# Tuning an antibody against a bacterial DUF4258 protein

The target is a bacterial DUF4258 domain-containing protein, and the sequence used here may cover just one domain of it.

Target sequence: MWDERLVGAIVRAAREDLQQQKWARDFADKLKERGITISLLNRAIIDADAIVLYRHKGRYVIGFCHERLQIIAAWSPRHPSRWVTSFRRPEVLRYLLRAEDAELLWAKG

The binder is an antibody Fv, made of heavy and light variable domains.

Starting design: VH: EVQLVESGGGLVQPGGSLRLSCAASGLILSHGSIRWVRQAPGKGLEWVSLITVLGDTKYADSVKGRFIISRHNSKNILYLQMNSLRAEDTAVYFCARLGPISKKPVWGQGTAVTVSA VL: DIQLTQSPSFLSASVGDRVTITCRASQGIGKWLAWYQQKPGRAPKLLIYAADKLASGVPSRFSGSGSGTVFTLTISSLQPEDFATYYCQQSKSSPYTFGQGTKLEIK

Here is the predicted structure of the unmutated complex.
């Protein structure tokens, strides 16, 4: 079980990286291709319905899930921390939790 | 403090059944995958089964069709129903939460199952 | 299924020695390998996850390396408390198989 202090630190670090544009090399291109604005990402983080730990392309990432907006925003907590990808789909939480090694870190009550 | 406590082991005849329980405290079993791992006397570790957050189940070939993993979410208890038991199922059974980057992997103390005529 | 083969299966070494245990996977598993220490009558203890990440509370003399199909666990200066059996486990996909184990005895 992840404690609330750790989840809070994750959210703060992820938001700081967004403000400072700490992104993977192809992150901005992915956002443009997918029609996802920085404003939309910020809403997904602030108003997330759930936060999920999962694996993406050989690394662990933290997915901020916003069900109404149908968006997943994925942030890598490792050094260097950075935003990795974002995309839209229906049932974003269920999509991530299908992975056998996914872990639900936090969910809006 | 985070704990997993197994129970339900014992002596059983071949062809018999047992249900193992794993009670969790300090963690929510449904928030990550949880597993059964066994160890025969003097032998190595063998993964047995898991259940995912969404309730999907997976089994080792050696137990498929005979063992059923399940989870009672509100009671926070994991189960392993073991049917058609064989001598080869003799082992200590552990439940474990091994999360992908968890710094706090959790193993129970194990419960012993002996299958003998 | 992904098979893991450890070498050696048995190892005898002296306090202060550097010890290396190898785990080979039958197919590529990226960095998704864990190392466990198990003492008799006890549950396994995680030492290394994701091939090279030290678990919390594990002494820094333990380290891991590797990716793909070949992985190593190294103990840089063997201590008396390191007498145990060591297992690798792949964490890429179910069934999450273990290596056969390496029993380490202290001379």
């Amino acid at each position: 079980m992840w404690d609330e202090r750790l989840v809070g630190a994750i959210v703060r670090a992820a938001r700081e990286d967004l403000q400072q544009q700490k992104w993977a090399r192809d992150f901005a291109d992915k956002l443009k291709e997918r029609g996802i604005t920085i404003s939309l990402l910020n809403r997904a983080i602030i108003d997330a319905d759930a936060i999920v730990l999962y694996r993406h392309k050989g690394r662990y990432v933290i997915g901020f899930c916003h069900e109404r907006l149908q968006i997943i925003a994925a942030w890598s907590p490792r050094h260097p921390s950075r935003w990795v990808t974002s995309f839209r789909r229906p049932e974003v939480l269920r999509y991530l939790l299908r992975a056998e090694d996914a872990e639900l870190l936090w969910a809006k009550g | 403090e985070v704990q997993l406590v197994e129970s339900g082991g014992g002596l059983v005849q071949p062809g018999g059944s047992l249900r193992l329980s794993c009670a969790a405290s300090g963690l929510i079993l449904s928030h990550g995958s949880i597993r059964w791992v066994r160890q025969a006397p003097g032998k190595g570790l063998e993964w047995v089964s898991l259940i995912t957050v969404l309730g999907d189940t997976k089994y080792a070939d050696s137990v498929k069709g005979r063992f059923i993993i399940s989870r009672h979410n509100s009671k926070n208890i994991l189960y392993l129903q073991m049917n058609s038991l064989r001598a080869e199922d003799t082992a200590v059974y552990f439940c474990a939460r091994l999360g992908p980057i968890s710094k706090k992997p959790v193993w129970g103390q194990g419960t012993a199952v002996t299958v003998s005529a | 299924d992904i098979q893991l083969t450890q070498s050696p299966s048995f190892l005898s070494a002296s306090v202060g020695d550097r010890v290396t245990i190898t785990c080979r996977a039958s197919q590529g598993i990226g960095k998704w390998l864990a190392w466990y220490q198990q003492k008799p009558g006890r549950a396994p203890k995680l030492l290394i996850y994701a091939a090279d990440k030290l678990a919390s509370g594990v002494p820094s003399r333990f380290s891991g390396s590797g990716s793909g199909t070949v992985f190593t666990l190294t103990i840089s200066s063997l201590q008396p408390e390191d007498f145990a059996t060591y297992y690798c486990q792949q964490s890429k996909s179910s069934p999450y198989t273990f290596g056969q184990g390496t029993k380490l005895e202290i001379k």

The site on the target runs from a helix (Arg94, Leu97, Arg98) through a loop (Ala99, Glu100, Asp101, Ala102) into a strand (Glu103, Leu104). It also takes in the strand residues Leu53, Arg55 and Tyr60 and the loop residues Met1 and Gly58.

Numbering is sequential along each chain. Antibody residues are always marked heavy or light, and unmarked residues belong to the target. All structures and binding effects here come from computer modelling, with nothing measured in the lab. Each mutant is built from, and compared with, the baseline: the best design so far.

## Heavy H31T and T52N, light K31S and W32F

What happens when both chains change at once? Heavy His31 rests against Leu104 and shares a backbone hydrogen bond with it, while heavy Thr52 touches Glu100. Light Trp32 covers Arg55, Gly58, Arg59 and Tyr60, and light Lys31 has no stable partner.

The mutant is predicted to strengthen binding, and all four swaps enter the baseline. Heavy Thr31 keeps the Leu104 contacts and adds Met1, heavy Asn52 hydrogen-bonds to the Arg98 backbone, and light Phe32 sits against Arg55 and Gly58. Light Ser31 stays free. The pose shifts, giving up a few contacts but letting heavy Arg35 form a salt bridge with Glu100. The new polar pairings may explain the gain, though no single swap can take the credit.

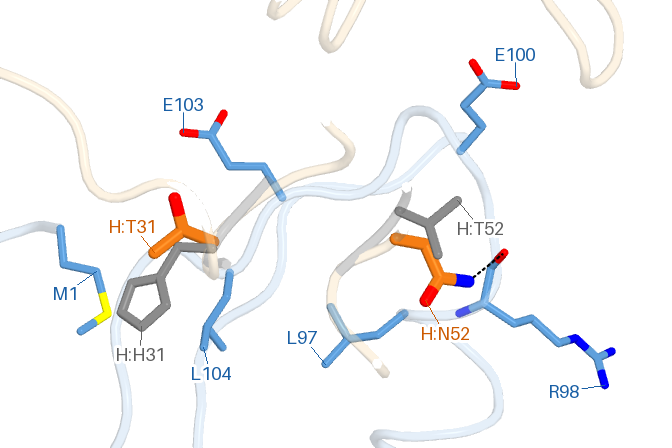
Heavy H31T and T52N, with old side chains in gray, new ones in orange, and target residues including Met1, Arg98, Glu100 and Leu104 in blue. Here and below, any dashes link polar atoms that lie close in one sampled model; the description keeps to bonds found in a majority of the models.

## Heavy P100I, S102I and K103G, light K92Q

How does the interface respond to a rewritten CDR-H3 loop and one light chain swap? Heavy Pro100 lies against Leu53 and Tyr60, heavy Ser102 grazes Tyr60, and heavy Lys103 forms a salt bridge with Glu103. Light Lys92 hydrogen-bonds to Arg55 through its backbone.

Predicted binding is about the same, so the baseline stays. None of the new heavy residues holds a lasting contact, while light Gln92 keeps the backbone bond. The contacts do not explain why these losses cost so little.

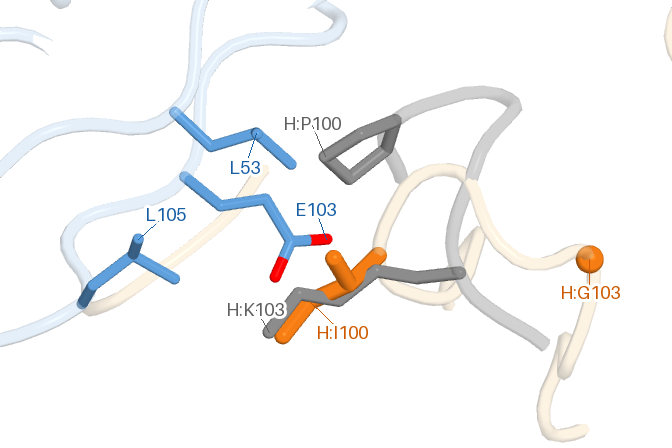
Heavy P100I and K103G near Leu53, Glu103 and Leu105, with the old binder overlaid on the new pose.

## Heavy S102Q

Heavy Ser102 only brushes Tyr60. What does a longer polar side chain do here?

This swap is predicted to strengthen binding and is carried forward. Heavy Gln102 hydrogen-bonds to Tyr60, probably because its amide spans a gap that serine cannot. That appears to outweigh some lost packing, including that of heavy Pro100 against Leu53 and Tyr60.

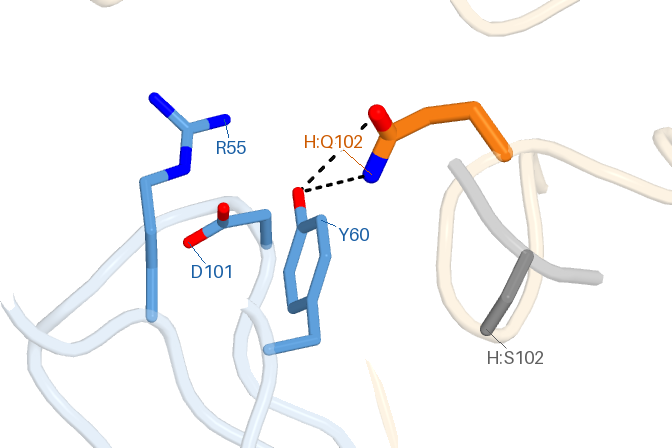
Heavy S102Q beside Arg55, Tyr60 and Asp101, with the old binder overlaid on the new pose.

## Heavy R35K

Heavy Arg35 makes a salt bridge with Glu100. What if lysine supplies the positive charge?

Lysine is predicted to weaken binding sharply, and the baseline keeps arginine. The salt bridge survives, but Tyr60 loses its bond to heavy Gln102 and its contact with light Phe32, meeting heavy Pro100 instead. Charge alone seems insufficient: arginine's reach and broad guanidinium group may help position the rest of the interface.

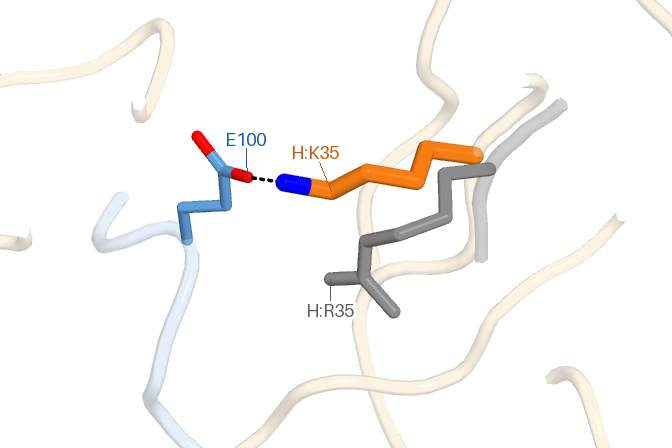
Heavy R35K next to the target's Glu100.

## Heavy T31V, G99D, P100D and I101T

What comes of adding two aspartates and exchanging polar and nonpolar side chains? Heavy Thr31 touches Met1 and bonds to the Leu104 backbone. Heavy Gly99 skims Glu103, heavy Pro100 now rests on it, and heavy Ile101 leans on Tyr60.

Together the swaps are predicted to weaken binding greatly, and they are dropped. The model finds no reliable pose, so there are no new contacts to read. Repulsion between the aspartates and Glu103 is one plausible cause.

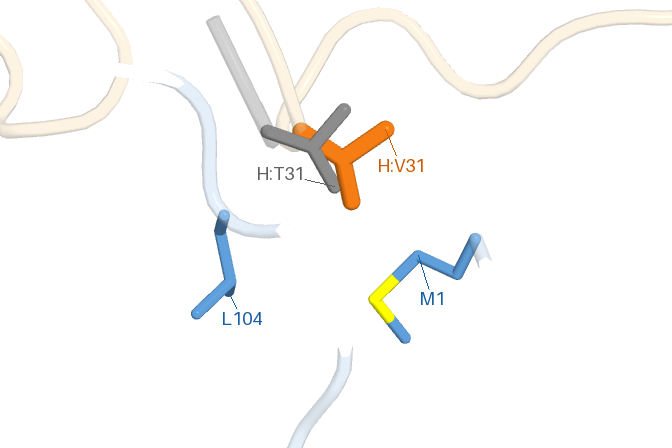
Heavy T31V near Met1 and Leu104, with the mutant placed on the earlier design's pose.

## Heavy L54A, R97H, G99V and P100N

Heavy Leu54 lies across Arg94, Leu97 and Arg98 on the helix. Heavy Arg97 forms a salt bridge with Glu103, which heavy Gly99 and heavy Pro100 also border. What happens when all four change?

The combination is predicted to weaken binding by a wide margin, leaving the baseline in place. Heavy Ala54 makes backbone bonds to the helix and heavy Asn100 makes one to Glu103, but heavy His97 disengages and heavy Val99 adds little. The pose shifts, breaking the heavy Arg35 bridge and the heavy Gln102 bond. A new bridge from heavy Asp56 to Arg98 apparently cannot make up for these losses.

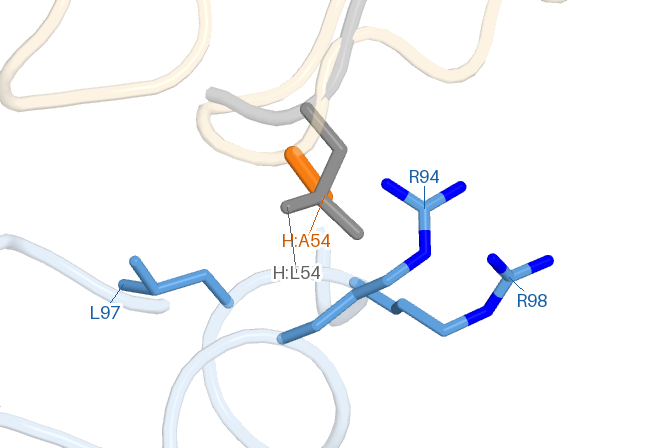
Heavy L54A against Arg94, Leu97 and Arg98.

## Light K92R

Light Lys92 bonds to Arg55 through its backbone. Does the choice of side chain matter?

The swap leaves predicted binding essentially unchanged and is not kept. Light Arg92 makes the same bond, although its positive charge sits close to that of Arg55. Glutamine also preserves the bond, suggesting that the backbone does the work here.

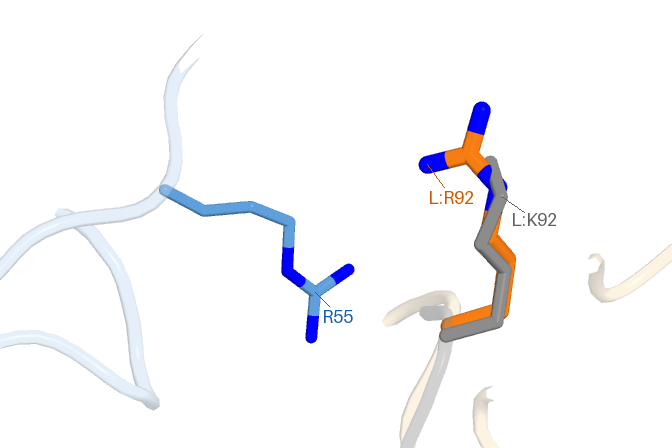
Light K92R beside the target's Arg55.

## Heavy V53L

Heavy Val53 nestles against Leu97. What difference does one more carbon make?

It is predicted to weaken binding substantially, so valine stays. Heavy Leu53 reaches both Leu97 and Glu103, and CDR-H3 gains some packing, yet the hydrogen bonds from heavy Asn52 and heavy Gln102 disappear. The larger side chain probably nudges those partners out of alignment.

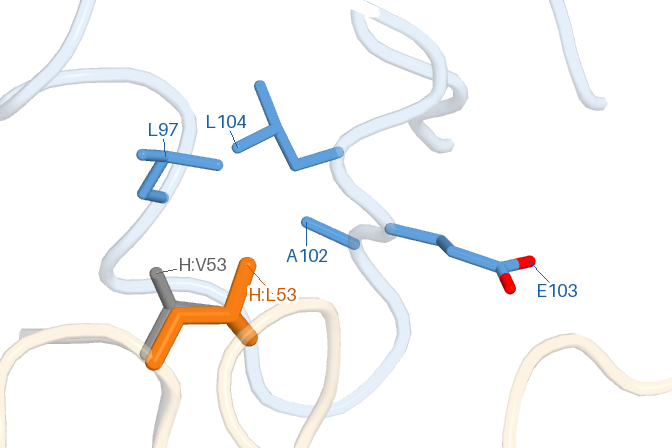
Heavy V53L among Leu97, Ala102, Glu103 and Leu104.

## Heavy S33T

Heavy Ser33 touches Glu100 and hydrogen-bonds to its backbone. How does an added methyl group fare?

Binding is predicted to hold about level, and the baseline retains serine. Heavy Thr33 makes both contacts, presumably because it still offers a hydroxyl. Light Tyr96 picks up a contact with Asp101, to no clear benefit.

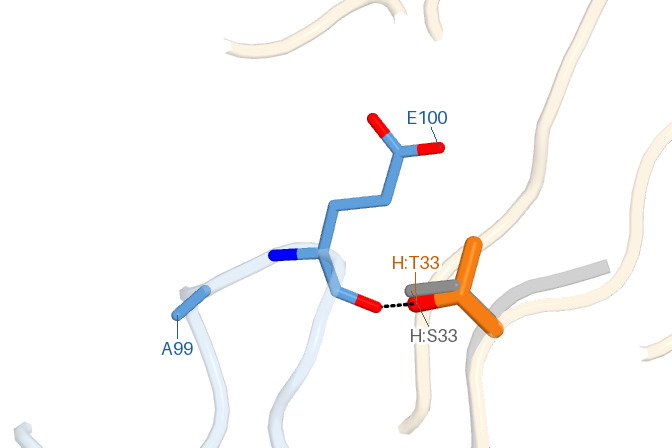
Heavy S33T alongside Ala99 and Glu100.

## Heavy T31I

Heavy Thr31 meets Met1 and pairs backbone to backbone with Leu104. What if it becomes larger and fully nonpolar?

This mutant is predicted to weaken binding markedly and is set aside. Heavy Ile31 keeps both contacts and also presses on Glu103, which loses its salt bridge to heavy Arg97. Tyr60 parts from heavy Gln102 and light Phe32. A likely reading is that hydrophobic bulk beside Glu103 disturbs its charge pairing.

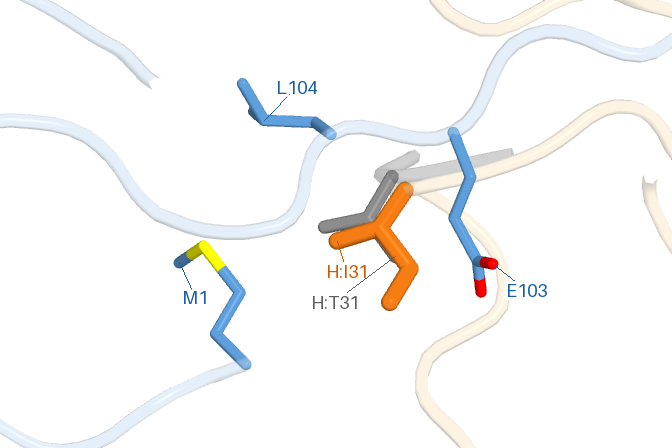
Heavy T31I with Met1, Glu103 and Leu104.

## Heavy R35N, R97P and G99W, light F32D

Heavy Arg35 and heavy Arg97 pair with Glu100 and Glu103 respectively, heavy Gly99 skims Glu103, and light Phe32 covers Arg55, Gly58 and Tyr60. How does a different pattern of charges and rings perform?

It is predicted to weaken binding severely, and none of it is adopted. In a shifted pose, light Asp32 bridges to Arg55 and heavy Lys58 to Glu100, but the new heavy residues find no steady partners and the heavy Gln102 bond breaks. Losing both arginine bridges may be the main cost, though proline could also reshape the loop.

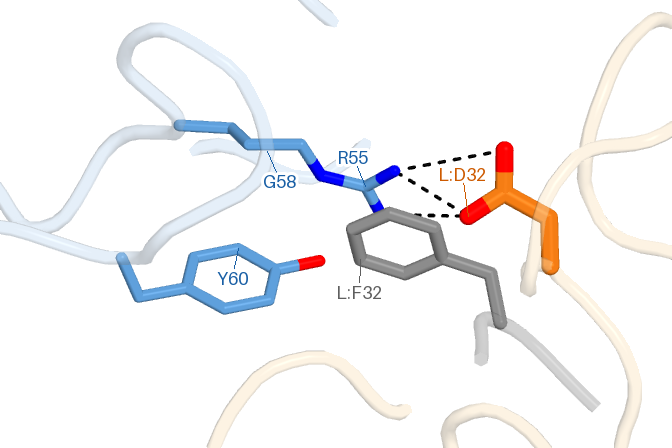
Light F32D facing Arg55, Gly58 and Tyr60.

## Heavy R35D, P100A and I101F, light S91N

What follows from a charge reversal combined with three other swaps? In the baseline, heavy Arg35 pairs with Glu100, heavy Pro100 touches Glu103, heavy Ile101 touches Tyr60, and the light Ser91 backbone bonds to Arg55.

The set is predicted to weaken binding greatly, so the baseline stands. Heavy Ala100 and heavy Phe101 both contact Tyr60, but light Asn91 only grazes Arg55 and heavy Asp35 has no partner. Although heavy Lys58 bridges to Glu100, an acid in place of arginine probably suits that glutamate poorly.

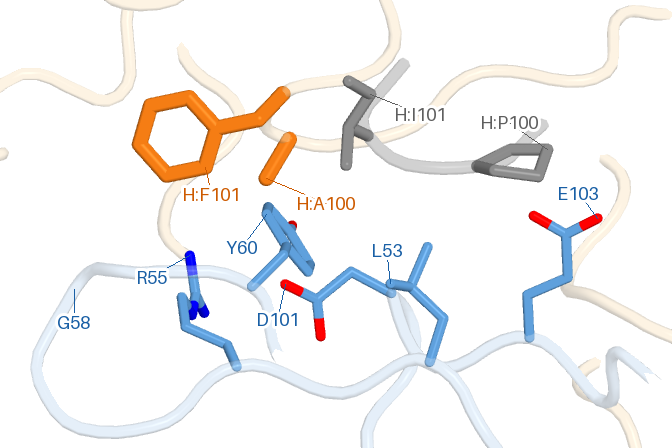
Heavy I101F and P100A amid target residues including Leu53, Arg55, Tyr60 and Glu103.

## Heavy S33T, L98D and I101A, light S91T

Heavy Ser33 holds Glu100, heavy Ile101 rests on Tyr60, light Ser91 bonds to Arg55, and heavy Leu98 has no regular contact. What do swaps at these positions add up to?

They are predicted to weaken binding and are left behind. Both threonines keep their hydrogen bonds, and heavy Ala101 still reaches Tyr60. However, heavy Asp98 brushes Glu103, and the heavy Arg35 bridge to Glu100 is lost. Extra negative charge near this acidic stretch may be responsible, although that swap is not tested alone.

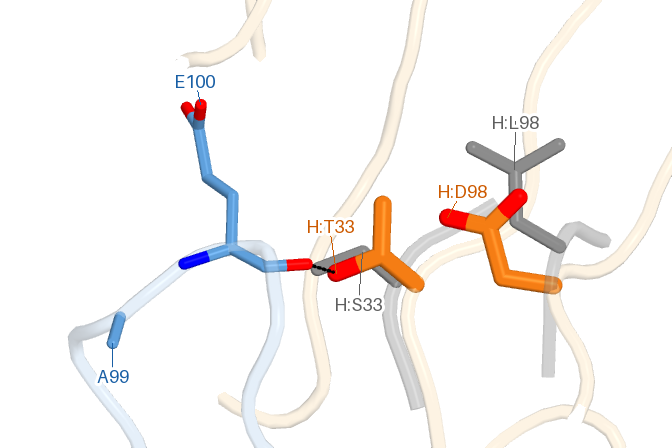
Heavy S33T and L98D with Ala99 and Glu100.

## Heavy G32T and N52Q, light F32L and S94N

What do changes in size and shape do when charge stays constant? Heavy Gly32 skims Ala102 and Glu103, and heavy Asn52 bonds to the Arg98 backbone. Light Phe32 covers Arg55, Gly58 and Tyr60, and light Ser94 bonds to Glu100.

These swaps are predicted to weaken binding steeply, and the baseline is unchanged. Heavy Thr32 meets Glu103, heavy Gln52 trades its bond for contact with Glu100, light Asn94 turns to Asp101, and light Leu32 hardly reaches its patch. Glu100 loses several partners, including heavy Arg35, which may account for much of the drop.

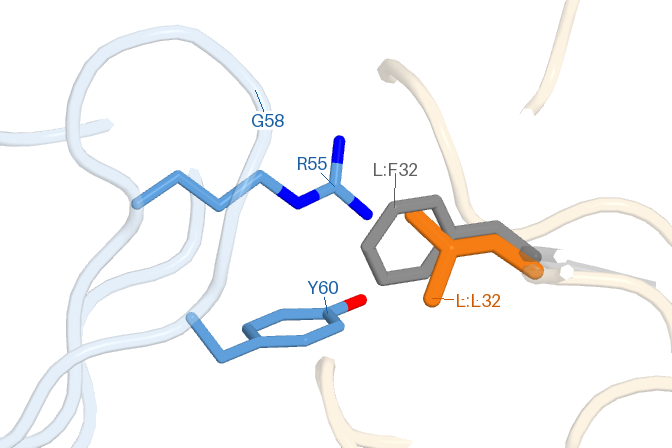
Light F32L near Arg55, Gly58 and Tyr60, with the old binder overlaid on the new pose.

## Heavy L54I

Heavy Leu54 spans Arg94, Leu97 and Arg98. Does it matter where the side chain branches?

Predicted binding scarcely moves, and leucine remains. Heavy Ile54 covers the same residues, while heavy Asn52 adds packing against Arg98. This face of the helix seems to accept either hydrophobic shape.

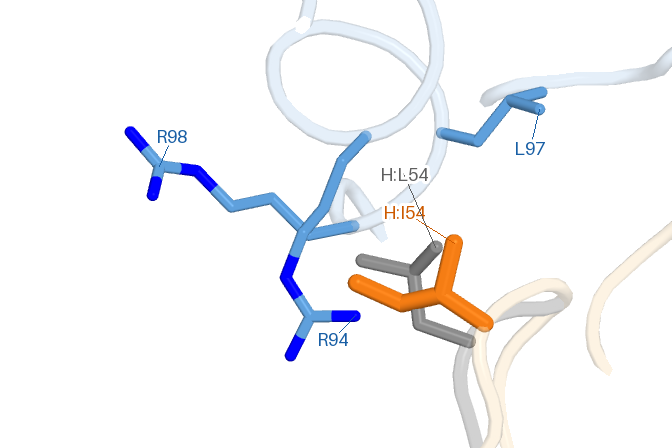
Heavy L54I against Arg94, Leu97 and Arg98.

## The final design: heavy H31T, T52N and S102Q, light K31S and W32F

The best design combines the first mutant with heavy S102Q. Together, these swaps are predicted to strengthen binding greatly over the start, and the modelled interface is a confident one.

Final design: VH: EVQLVESGGGLVQPGGSLRLSCAASGLILSTGSIRWVRQAPGKGLEWVSLINVLGDTKYADSVKGRFIISRHNSKNILYLQMNSLRAEDTAVYFCARLGPIQKKPVWGQGTAVTVSA VL: DIQLTQSPSFLSASVGDRVTITCRASQGIGSFLAWYQQKPGRAPKLLIYAADKLASGVPSRFSGSGSGTVFTLTISSLQPEDFATYYCQQSKSSPYTFGQGTKLEIK

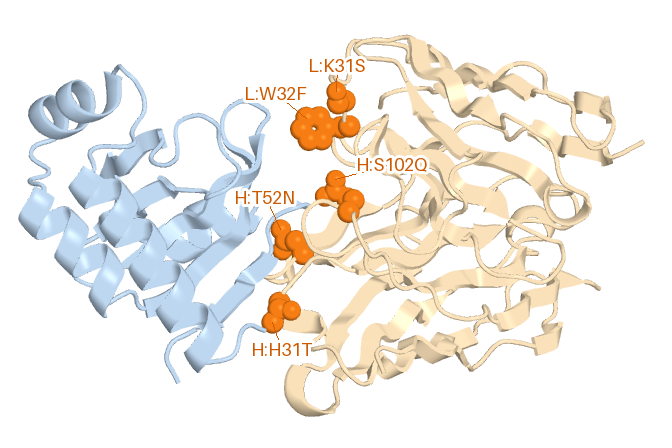
The whole final complex, with the target in pale blue, the binder in pale orange, and side chains that differ from the start as orange spheres.

## What this target wants from a binder

The predictions favor arginines facing the target's acidic stretch: heavy Arg35 for Glu100 and heavy Arg97 for Glu103. Small hydroxyl side chains at heavy 33 and light 94 add hydrogen bonds to Glu100, while heavy Leu50 and light Tyr96 pack around it.

At Tyr60, the clearest gain comes from the long amide of heavy Gln102, whose hydrogen bond vanishes in many of the poorest mutants. Heavy Ile101 and the aromatic light Phe32 supply the surrounding packing. Along the helix, the models favor heavy Asn52 for its bond to the Arg98 backbone, a compact valine at heavy 53, and leucine or isoleucine at heavy 54. Backbone bonds from heavy Thr31 to Leu104, and from light 91 and light 92 to Arg55, complete the interface.

The predictions argue against lysine at heavy 35, leucine at heavy 53 and isoleucine at heavy 31. They also disfavor new acids near Glu100 and Glu103, though that evidence comes only from combined swaps. Even a conservative swap needs checking across the whole interface, because it can keep its own contacts while breaking bonds elsewhere.